# Fitting a nanobody to the strands of a DUF7265 protein

The starting design was a 124-residue nanobody, modelled lying across the strands and neighbouring loops of a DUF7265 domain-containing protein from Ermolyevavirinae. All structures and binding effects here came from computation rather than experiment.

Target sequence: MAYQIFSSDKKGIGEIIELPISPEYAHCFAGVRYFDSNDAQIIPSAGSVNIMAKHLTNNNYDEVVNADLDATEAGAEAEWGGNVTAVKVTPSSLAGTDLATYQLVVVQNLS

Starting nanobody, numbered sequentially rather than by an antibody scheme: EVQLVESGGGVVQPGGSLRLSCAASGFTFSDYPMEWVRQAPGKGPEWVSSILFGFRIKLYADSVKGRFTISRDNSKNTLYLQMNSLRPEDTALYYCARGNVDTPYYTSDDYDYSSQGTLVTVSS

Predicted starting complex, target first:
């Protein structure tokens, strides 16, 4: 069984990312990449992102597993299950030399 | 110039272990998802495992879960596959591949460069 991998559009470090998710995917993983003004991947010196999932049944955003990802920690990851129609990434206090944008990367298991 | 050079293949008895390596050059290794793919005699390519960028996310085909472990060392630009409890059906040409991140959406078989491959033979 193959996994699908896709990335959000890049957003400025003060902007929210909202990304539609098909509710039939039973298990999804995510991480966040950060970039300088030249689109080179960097590690921020401070800050975090919070990832929440919008559930099909109640239309509310709730935190995913390991929802608070420290931006200074390489390889931090979050995950969620099925019945999710969107995820929202909210940045907090992101800082770094020439830090310009960030991007959500999603891995999903096709059910 | 992008290069992927694999090593570590060979002949092993069932139940044995092998460790494959894939040395990468000509690109910023940590910016790319990396994959192992295998092709058994007379079969099409089969995705084996992926490891994403500098993330800790590791993905496996059901046929290898619990037996194979993918890893990467970004300081050495090297991708690894530890294969334990090998079976005759694991016999294949194994190659590493670099995920194609130039699109906003891709699958595990959407790669832009691959190595030549190293033969793994598990004798029955």
């Amino acid at each position: 069984m193959a996994y699908q991998i896709f990335s959000s559009d890049k957003k400025g470090i003060g902007e929210i990312i909202e990304l539609p998710i098909s509710p039939e995917y039973a298990h999804c993983f995510a991480g966040v990449r950060y970039f300088d003004s030249n689109d080179a991947q960097i590690i921020p010196s401070a800050g975090s992102v919070n990832i929440m999932a919008k559930h099909l049944t109640n239309n509310n955003y709730d935190e995913v597993v390991n929802a608070d990802l420290d931006a200074t920690e390489a390889g931090a990851e979050a995950e969620w299950g099925g019945n999710v129609t969107a995820v929202k990434v909210t940045p907090s206090s992101l800082a770094g030399t020439d830090l310009a944008t960030y991007q959500l990367v999603v891995v999903q298991n096709l059910s | 110039e992008v290069q992927l050079v694999e090593s570590g293949g060979g002949v092993v008895q069932p139940g044995g272990s092998l460790r494959l390596s894939c040395a990468a050059s000509g690109f910023t290794f940590s910016d790319y998802p990396m994959e192992w793919v295998r092709q058994a005699p007379g079969k099409g390519p089969e995705w084996v495992s992926s490891i994403l960028f500098g993330f800790r996310i590791k993905l496996y085909a059901d046929s290898v879960k619990g037996r194979f472990t993918i890893s990467r060392d970004n300081s050495k630009n090297t991708l690894y596959l530890q294969m334990n409890s090998l079976r005759p059906e694991d016999t294949a040409l194994y190659y590493c591949a670099r995920g194609n991140v130039d699109t906003p959406y891709y699958t595990s078989d959407d790669y832009d460069y691959s190595s030549q491959g190293t033969l793994v033979t598990v004798s029955s």

The binder's Leu52, Phe53 and Phe55 covered a patch that included target Ile5, Arg33, Val105 and Val107. Binder Arg56 formed a salt bridge with target Glu73, while binder Ile57 and Leu59 rested against target Phe29. Along the target's first strand, binder Tyr106 and Ser108 made backbone hydrogen bonds to Ile5 and Tyr3, respectively. This design served as the current lead until another surpassed it.

## The rim near target Arg33 and Gln41

The first design changed binder aspartate 31 to asparagine and was predicted to be neutral. Aspartate had only grazed target Arg33 and Gln41, whereas the uncharged amide hydrogen-bonded to Arg33. Binder Arg56 also gained a backbone hydrogen bond to target Glu77, but these additions brought no clear advantage.

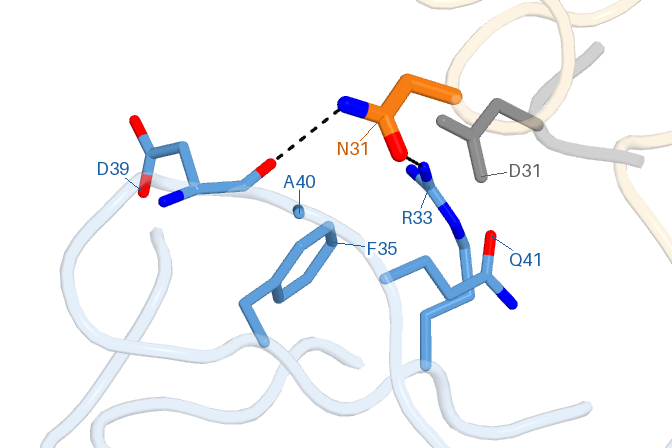
Aspartate 31 (gray) to asparagine (orange), with target residues including Arg33 and Gln41 in blue. Only one of the repeated predictions is pictured each time, with dashes for its possible hydrogen bonds; only those that persist from model to model count as bonds in the text.

Pairing aspartate 31 to asparagine with serine 108 to proline left computed binding about level. Asn31 now hydrogen-bonded to target Gln41. Proline, which has no backbone NH, leaned against target Tyr3 without serine's backbone hydrogen bond. The nanobody shifted and its Phe53 and Phe55 lost some packing, and the current lead stayed in place.

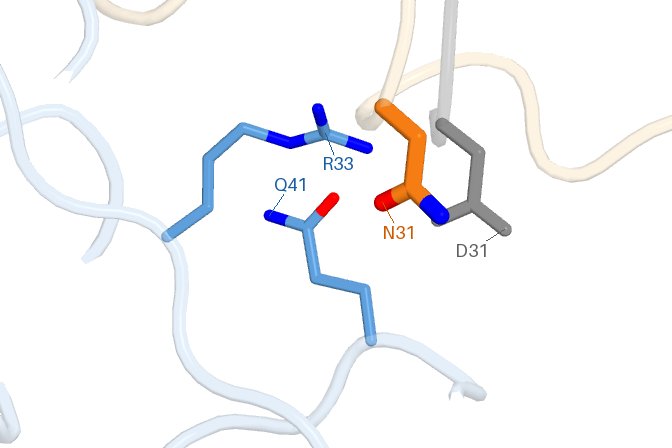
Aspartate 31 to asparagine, beside target Arg33 and Gln41.

Changing binder glycine 54 to serine was predicted to be tolerated. Glycine had sat at the fringe of target Ala74 and Gly75, and serine's small polar side chain added only a faint contact with target Gln41. The mutation was not adopted.

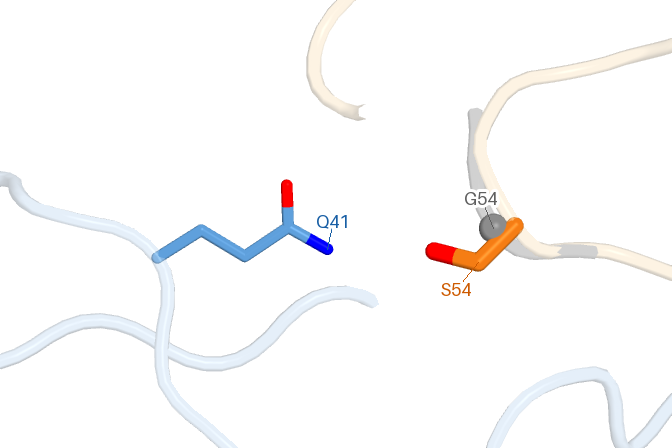
Glycine 54 to serine, near target Gln41.

## The hydrophobic patch and the Glu73 loop

With binder leucine 52 changed to isoleucine, computed binding held steady. Both isomers nestled against target Ile5 and Val107, and isoleucine also reached Tyr3. Elsewhere, target Met1 traded binder Trp47 for Thr107, and binder Phe55 lost touch with target Val32. The starting design remained the current lead.

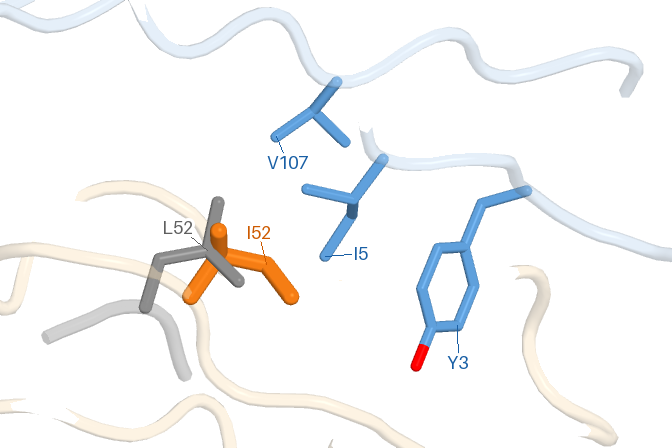
Leucine 52 to isoleucine, among target Tyr3, Ile5 and Val107.

A design combining phenylalanine 55 to aspartate, leucine 59 to valine and proline 104 to tryptophan was predicted to be severely damaging. Phe55 had spread over target Gly31, Val32, Arg33, Gly75 and Val105, Leu59 had met target Tyr3 and Phe29, and Pro104 had skimmed target Phe6 and Ser7. The mutant could not be placed reliably. Replacing a well-packed ring with a charge was a plausible cause, though any of the three could have contributed.

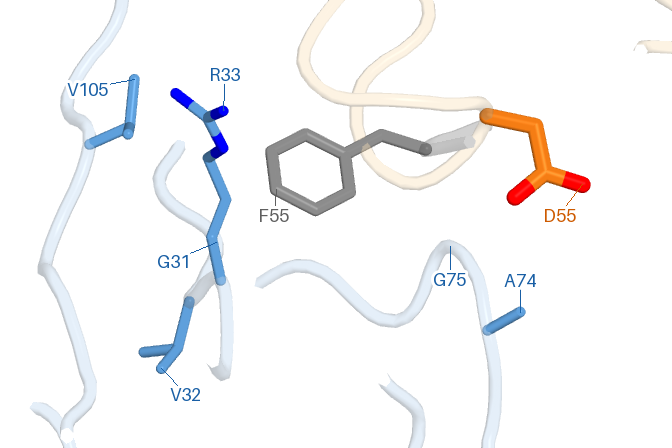
Phenylalanine 55 to aspartate, with target Gly31, Arg33, Gly75 and Val105.

Mutating binder arginine 56 to phenylalanine sent computed binding down. Arginine had paired with target Glu73, and with phenylalanine no dependable binding arrangement emerged. An uncharged ring cannot form that salt bridge, which probably contributed to the decline.

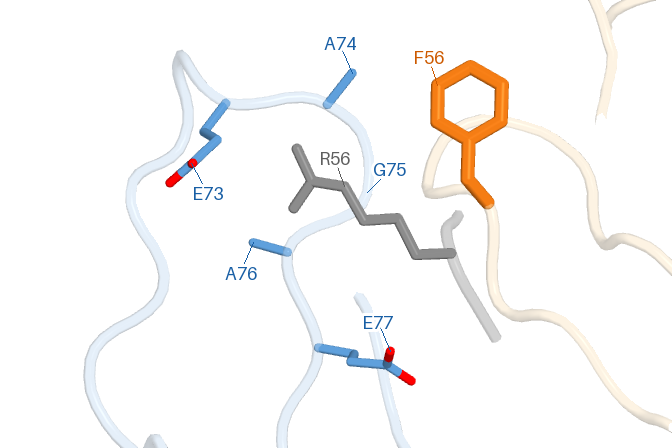
Arginine 56 to phenylalanine, along the target loop from Glu73 to Glu77.

Together, aspartate 31 to asparagine, leucine 52 to isoleucine and glycine 54 to serine were predicted to be beneficial, and this design became the current lead. Ile52 again added target Tyr3 to its contacts with Ile5 and Val107, while binder Asn31 and Ser54 stayed at the margins. Each mutation had been neutral alone. Small effects may have added up, but the contacts did not show how.

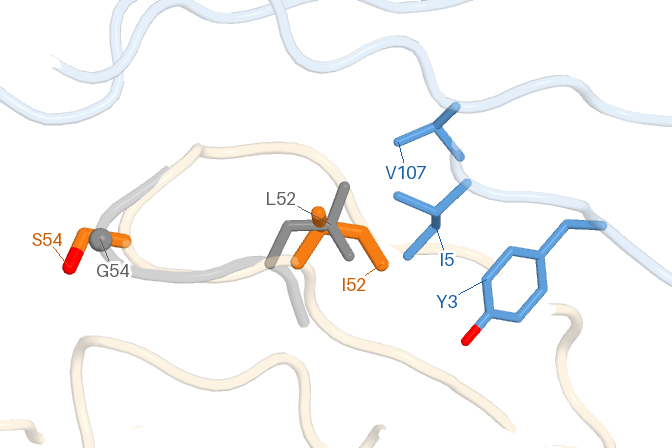
Leucine 52 to isoleucine and glycine 54 to serine, with target Tyr3, Ile5 and Val107.

## Around target Tyr3 and Ile5

On this background, binder serine 108 to threonine was predicted to be deleterious. Threonine kept the backbone pairing and packing with target Tyr3 but lost the hydrogen bond that serine now made to the backbone of target Ala2. The bond from binder Glu35 to target Tyr3 disappeared too. The extra methyl group may have disturbed the local fit.

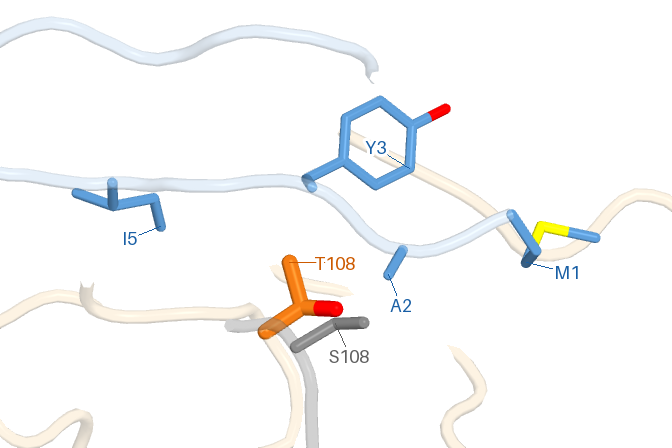
Serine 108 to threonine, beside target Met1, Ala2, Tyr3 and Ile5.

When binder proline 33 was changed to isoleucine, computed binding went up, and the mutation joined the current lead. Both residues lay against target Ile5, but binder Asn31 gained a backbone hydrogen bond to target Arg33. Removing proline's constraining ring may have let the nearby backbone settle while preserving a hydrophobic side chain.

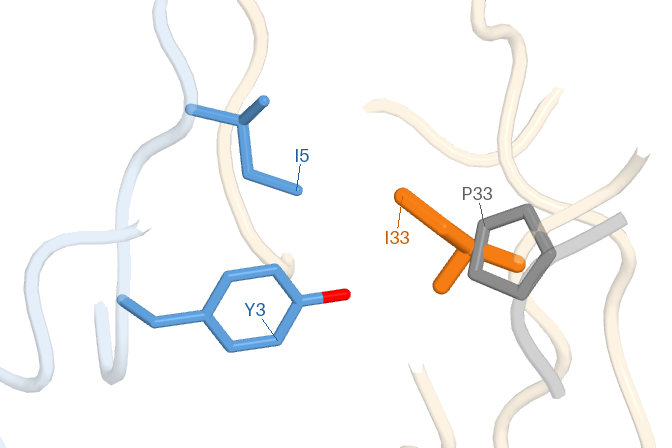
Proline 33 to isoleucine, next to target Tyr3 and Ile5.

Binder isoleucine 52 to tyrosine drove computed binding sharply down. Isoleucine had fitted among target Tyr3, Ile5 and Val107, whereas the tyrosine design had no trustworthy placement. Since leucine had also been accommodated, this hollow seemed to suit a medium aliphatic side chain, with too little room for a hydroxyl-bearing ring.

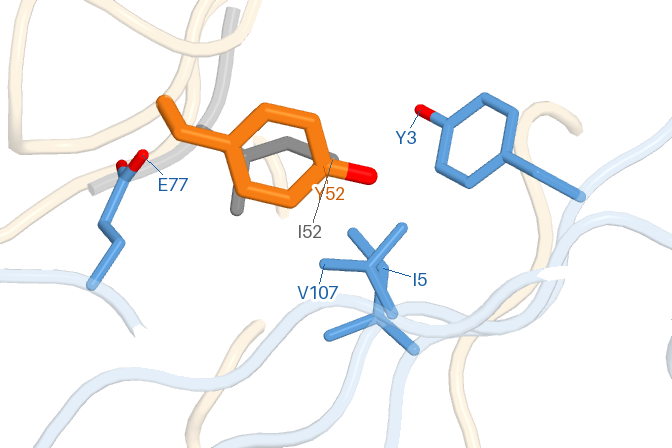
Isoleucine 52 to tyrosine, among target Tyr3, Ile5 and Val107.

## Across the face from target Arg33 to the N-terminus

Returning binder asparagine 31 to aspartate was predicted to be advantageous, and the reversion was carried forward. Either residue made the backbone hydrogen bond to target Arg33. With that bond in place, a negative charge may have benefited more from the nearby arginine, which would explain why the two residues had been interchangeable in the starting design.

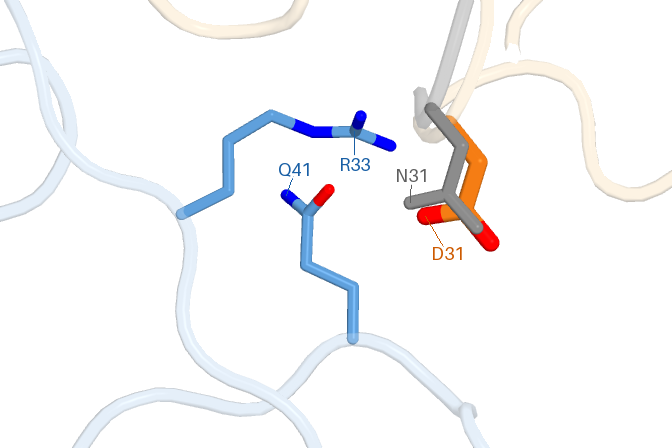
Asparagine 31 to aspartate, beside target Arg33 and Gln41.

The next design carried phenylalanine 53 to glutamine, isoleucine 57 to tryptophan and serine 108 to phenylalanine, and was predicted to be strongly deleterious. Phe53 had covered target Arg33 and Val105, Ile57 had engaged target Phe29 and Glu77, and Ser108 had bonded to target Ala2 and Tyr3. No convincing complex remained. Lost aromatic packing and added bulk were both possible causes, and their effects could not be separated.

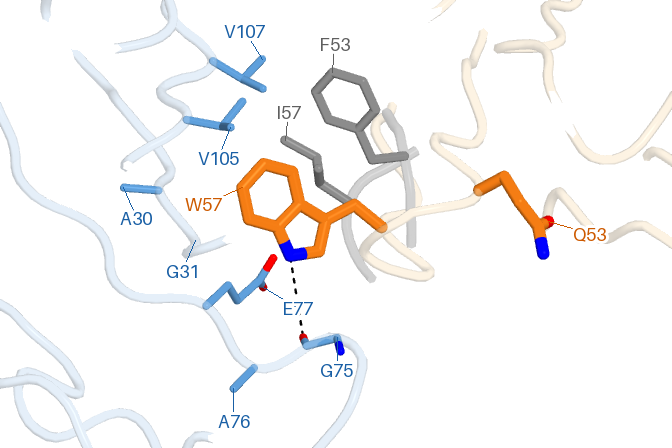
Isoleucine 57 to tryptophan and phenylalanine 53 to glutamine, with target residues including Glu77, Val105 and Val107.

Arginine 56 to glutamate, threonine 107 to valine and serine 108 to threonine together took computed binding far down. Glu56 still touched target Gly75 but replaced the salt bridge to Glu73 with a like charge. Val107 lost threonine's contact with target Met1, and Thr108 bonded to the backbone of target Tyr3 instead of Ala2. Binder Glu35 and Ser50 both lost their hydrogen bonds to Tyr3. Charge repulsion may have compounded the cost already seen for Thr108.

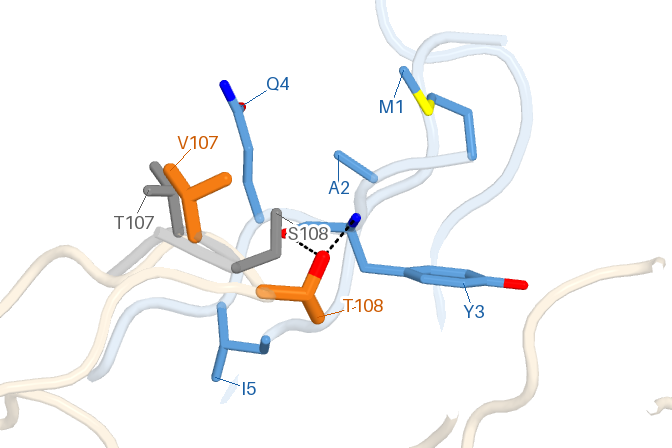
Serine 108 to threonine and threonine 107 to valine, along target Met1 to Ile5.

Combining isoleucine 33 to proline, phenylalanine 53 to tryptophan and threonine 103 to tyrosine was predicted to be highly damaging. Binder positions 33 and 103 made little contact before or after. Trp53 kept target Val105 but exchanged Arg33 for Ile5. Although binder Ser54 settled against target Gly75, its neighbour Phe55 came away from target Gly31, Arg33 and Val105. The larger ring may have displaced Phe55, though restoring proline also undid an earlier gain.

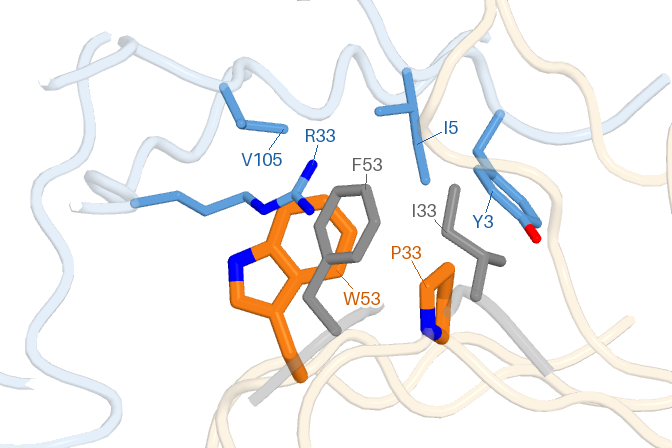
Phenylalanine 53 to tryptophan and isoleucine 33 to proline, with target Tyr3, Ile5, Arg33 and Val105.

## The margins of the interface

Changing binder phenylalanine 29 to isoleucine and valine 101 to isoleucine moved computed binding up, and both entered the current lead. Position 29 had no persistent target contact with either residue, and position 101 only brushed target Arg33. Binder Arg56 gained a backbone hydrogen bond to target Glu77, while binder Ser108 lost its backbone bond to target Tyr3. The benefit was perhaps an indirect effect on loop shape, and neither mutation could be credited alone.

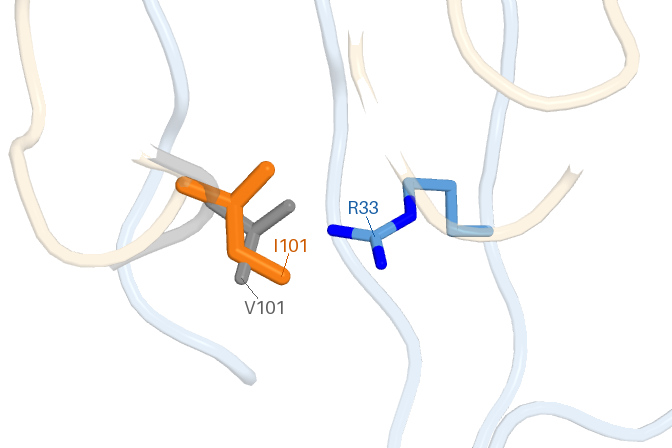
Valine 101 to isoleucine, near target Arg33.

Reverting binder serine 54 to glycine was predicted to be deleterious, so serine stayed. Its slight contact with target Gln41 vanished, binder Leu59 lost target Asn109, and binder Phe55 picked up target Glu77. These shifts offered no clear explanation. Glycine may have loosened the loop, but any such effect depended on context, since the two residues had performed alike in the starting design.

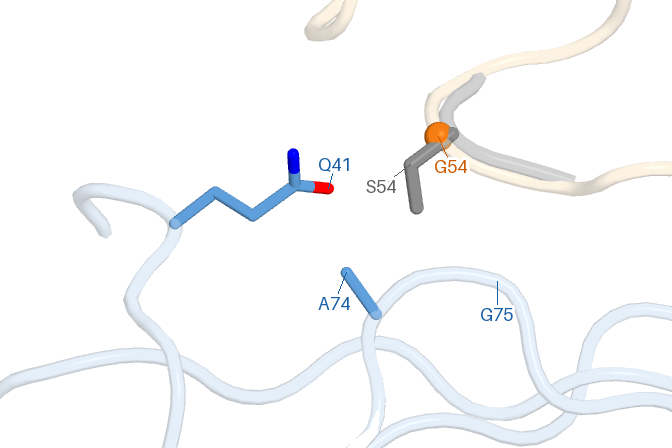
Serine 54 to glycine, near target Gln41, Ala74 and Gly75.

## The whole interface

The best design carried phenylalanine 29 to isoleucine, proline 33 to isoleucine, leucine 52 to isoleucine, glycine 54 to serine and valine 101 to isoleucine. Its computed binding was far above that of the start, and its interface was predicted with confidence.

Final sequence: EVQLVESGGGVVQPGGSLRLSCAASGFTISDYIMEWVRQAPGKGPEWVSSIIFSFRIKLYADSVKGRFTISRDNSKNTLYLQMNSLRPEDTALYYCARGNIDTPYYTSDDYDYSSQGTLVTVSS

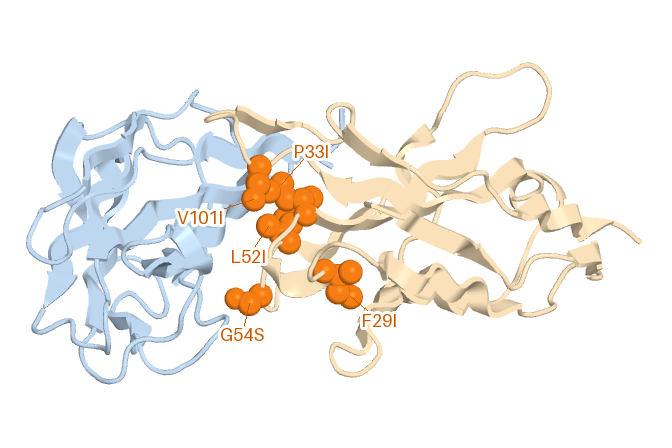
The final complex, with the target in pale blue, the binder in pale orange and side chains that differ from the start as orange spheres.

For this target, the predictions favored a closely fitted hydrophobic centre: a medium aliphatic residue at binder position 52 against target Ile5 and Val107, and phenylalanines at 53 and 55 over target Arg33 and Val105. Beside it, they favored arginine at 56 opposite target Glu73, with binder Ile57 and Leu59 retained. Along the target's first strand, the best design used the backbones of Pro104 and Tyr106 to pair with target Ser7 and Ile5, while its Glu35 and Ser50 hydrogen-bonded to target Tyr3.

Around that centre, the predictions preferred binder Ile33, the pairing of Ile29 with Ile101, and, once other mutations were present, Asp31 and Ser54. They argued against tyrosine at 52, giving up the positive charge at 56, and threonine at 108. Replacing Phe53 or Phe55 also looked risky, although those mutations were only tried alongside others.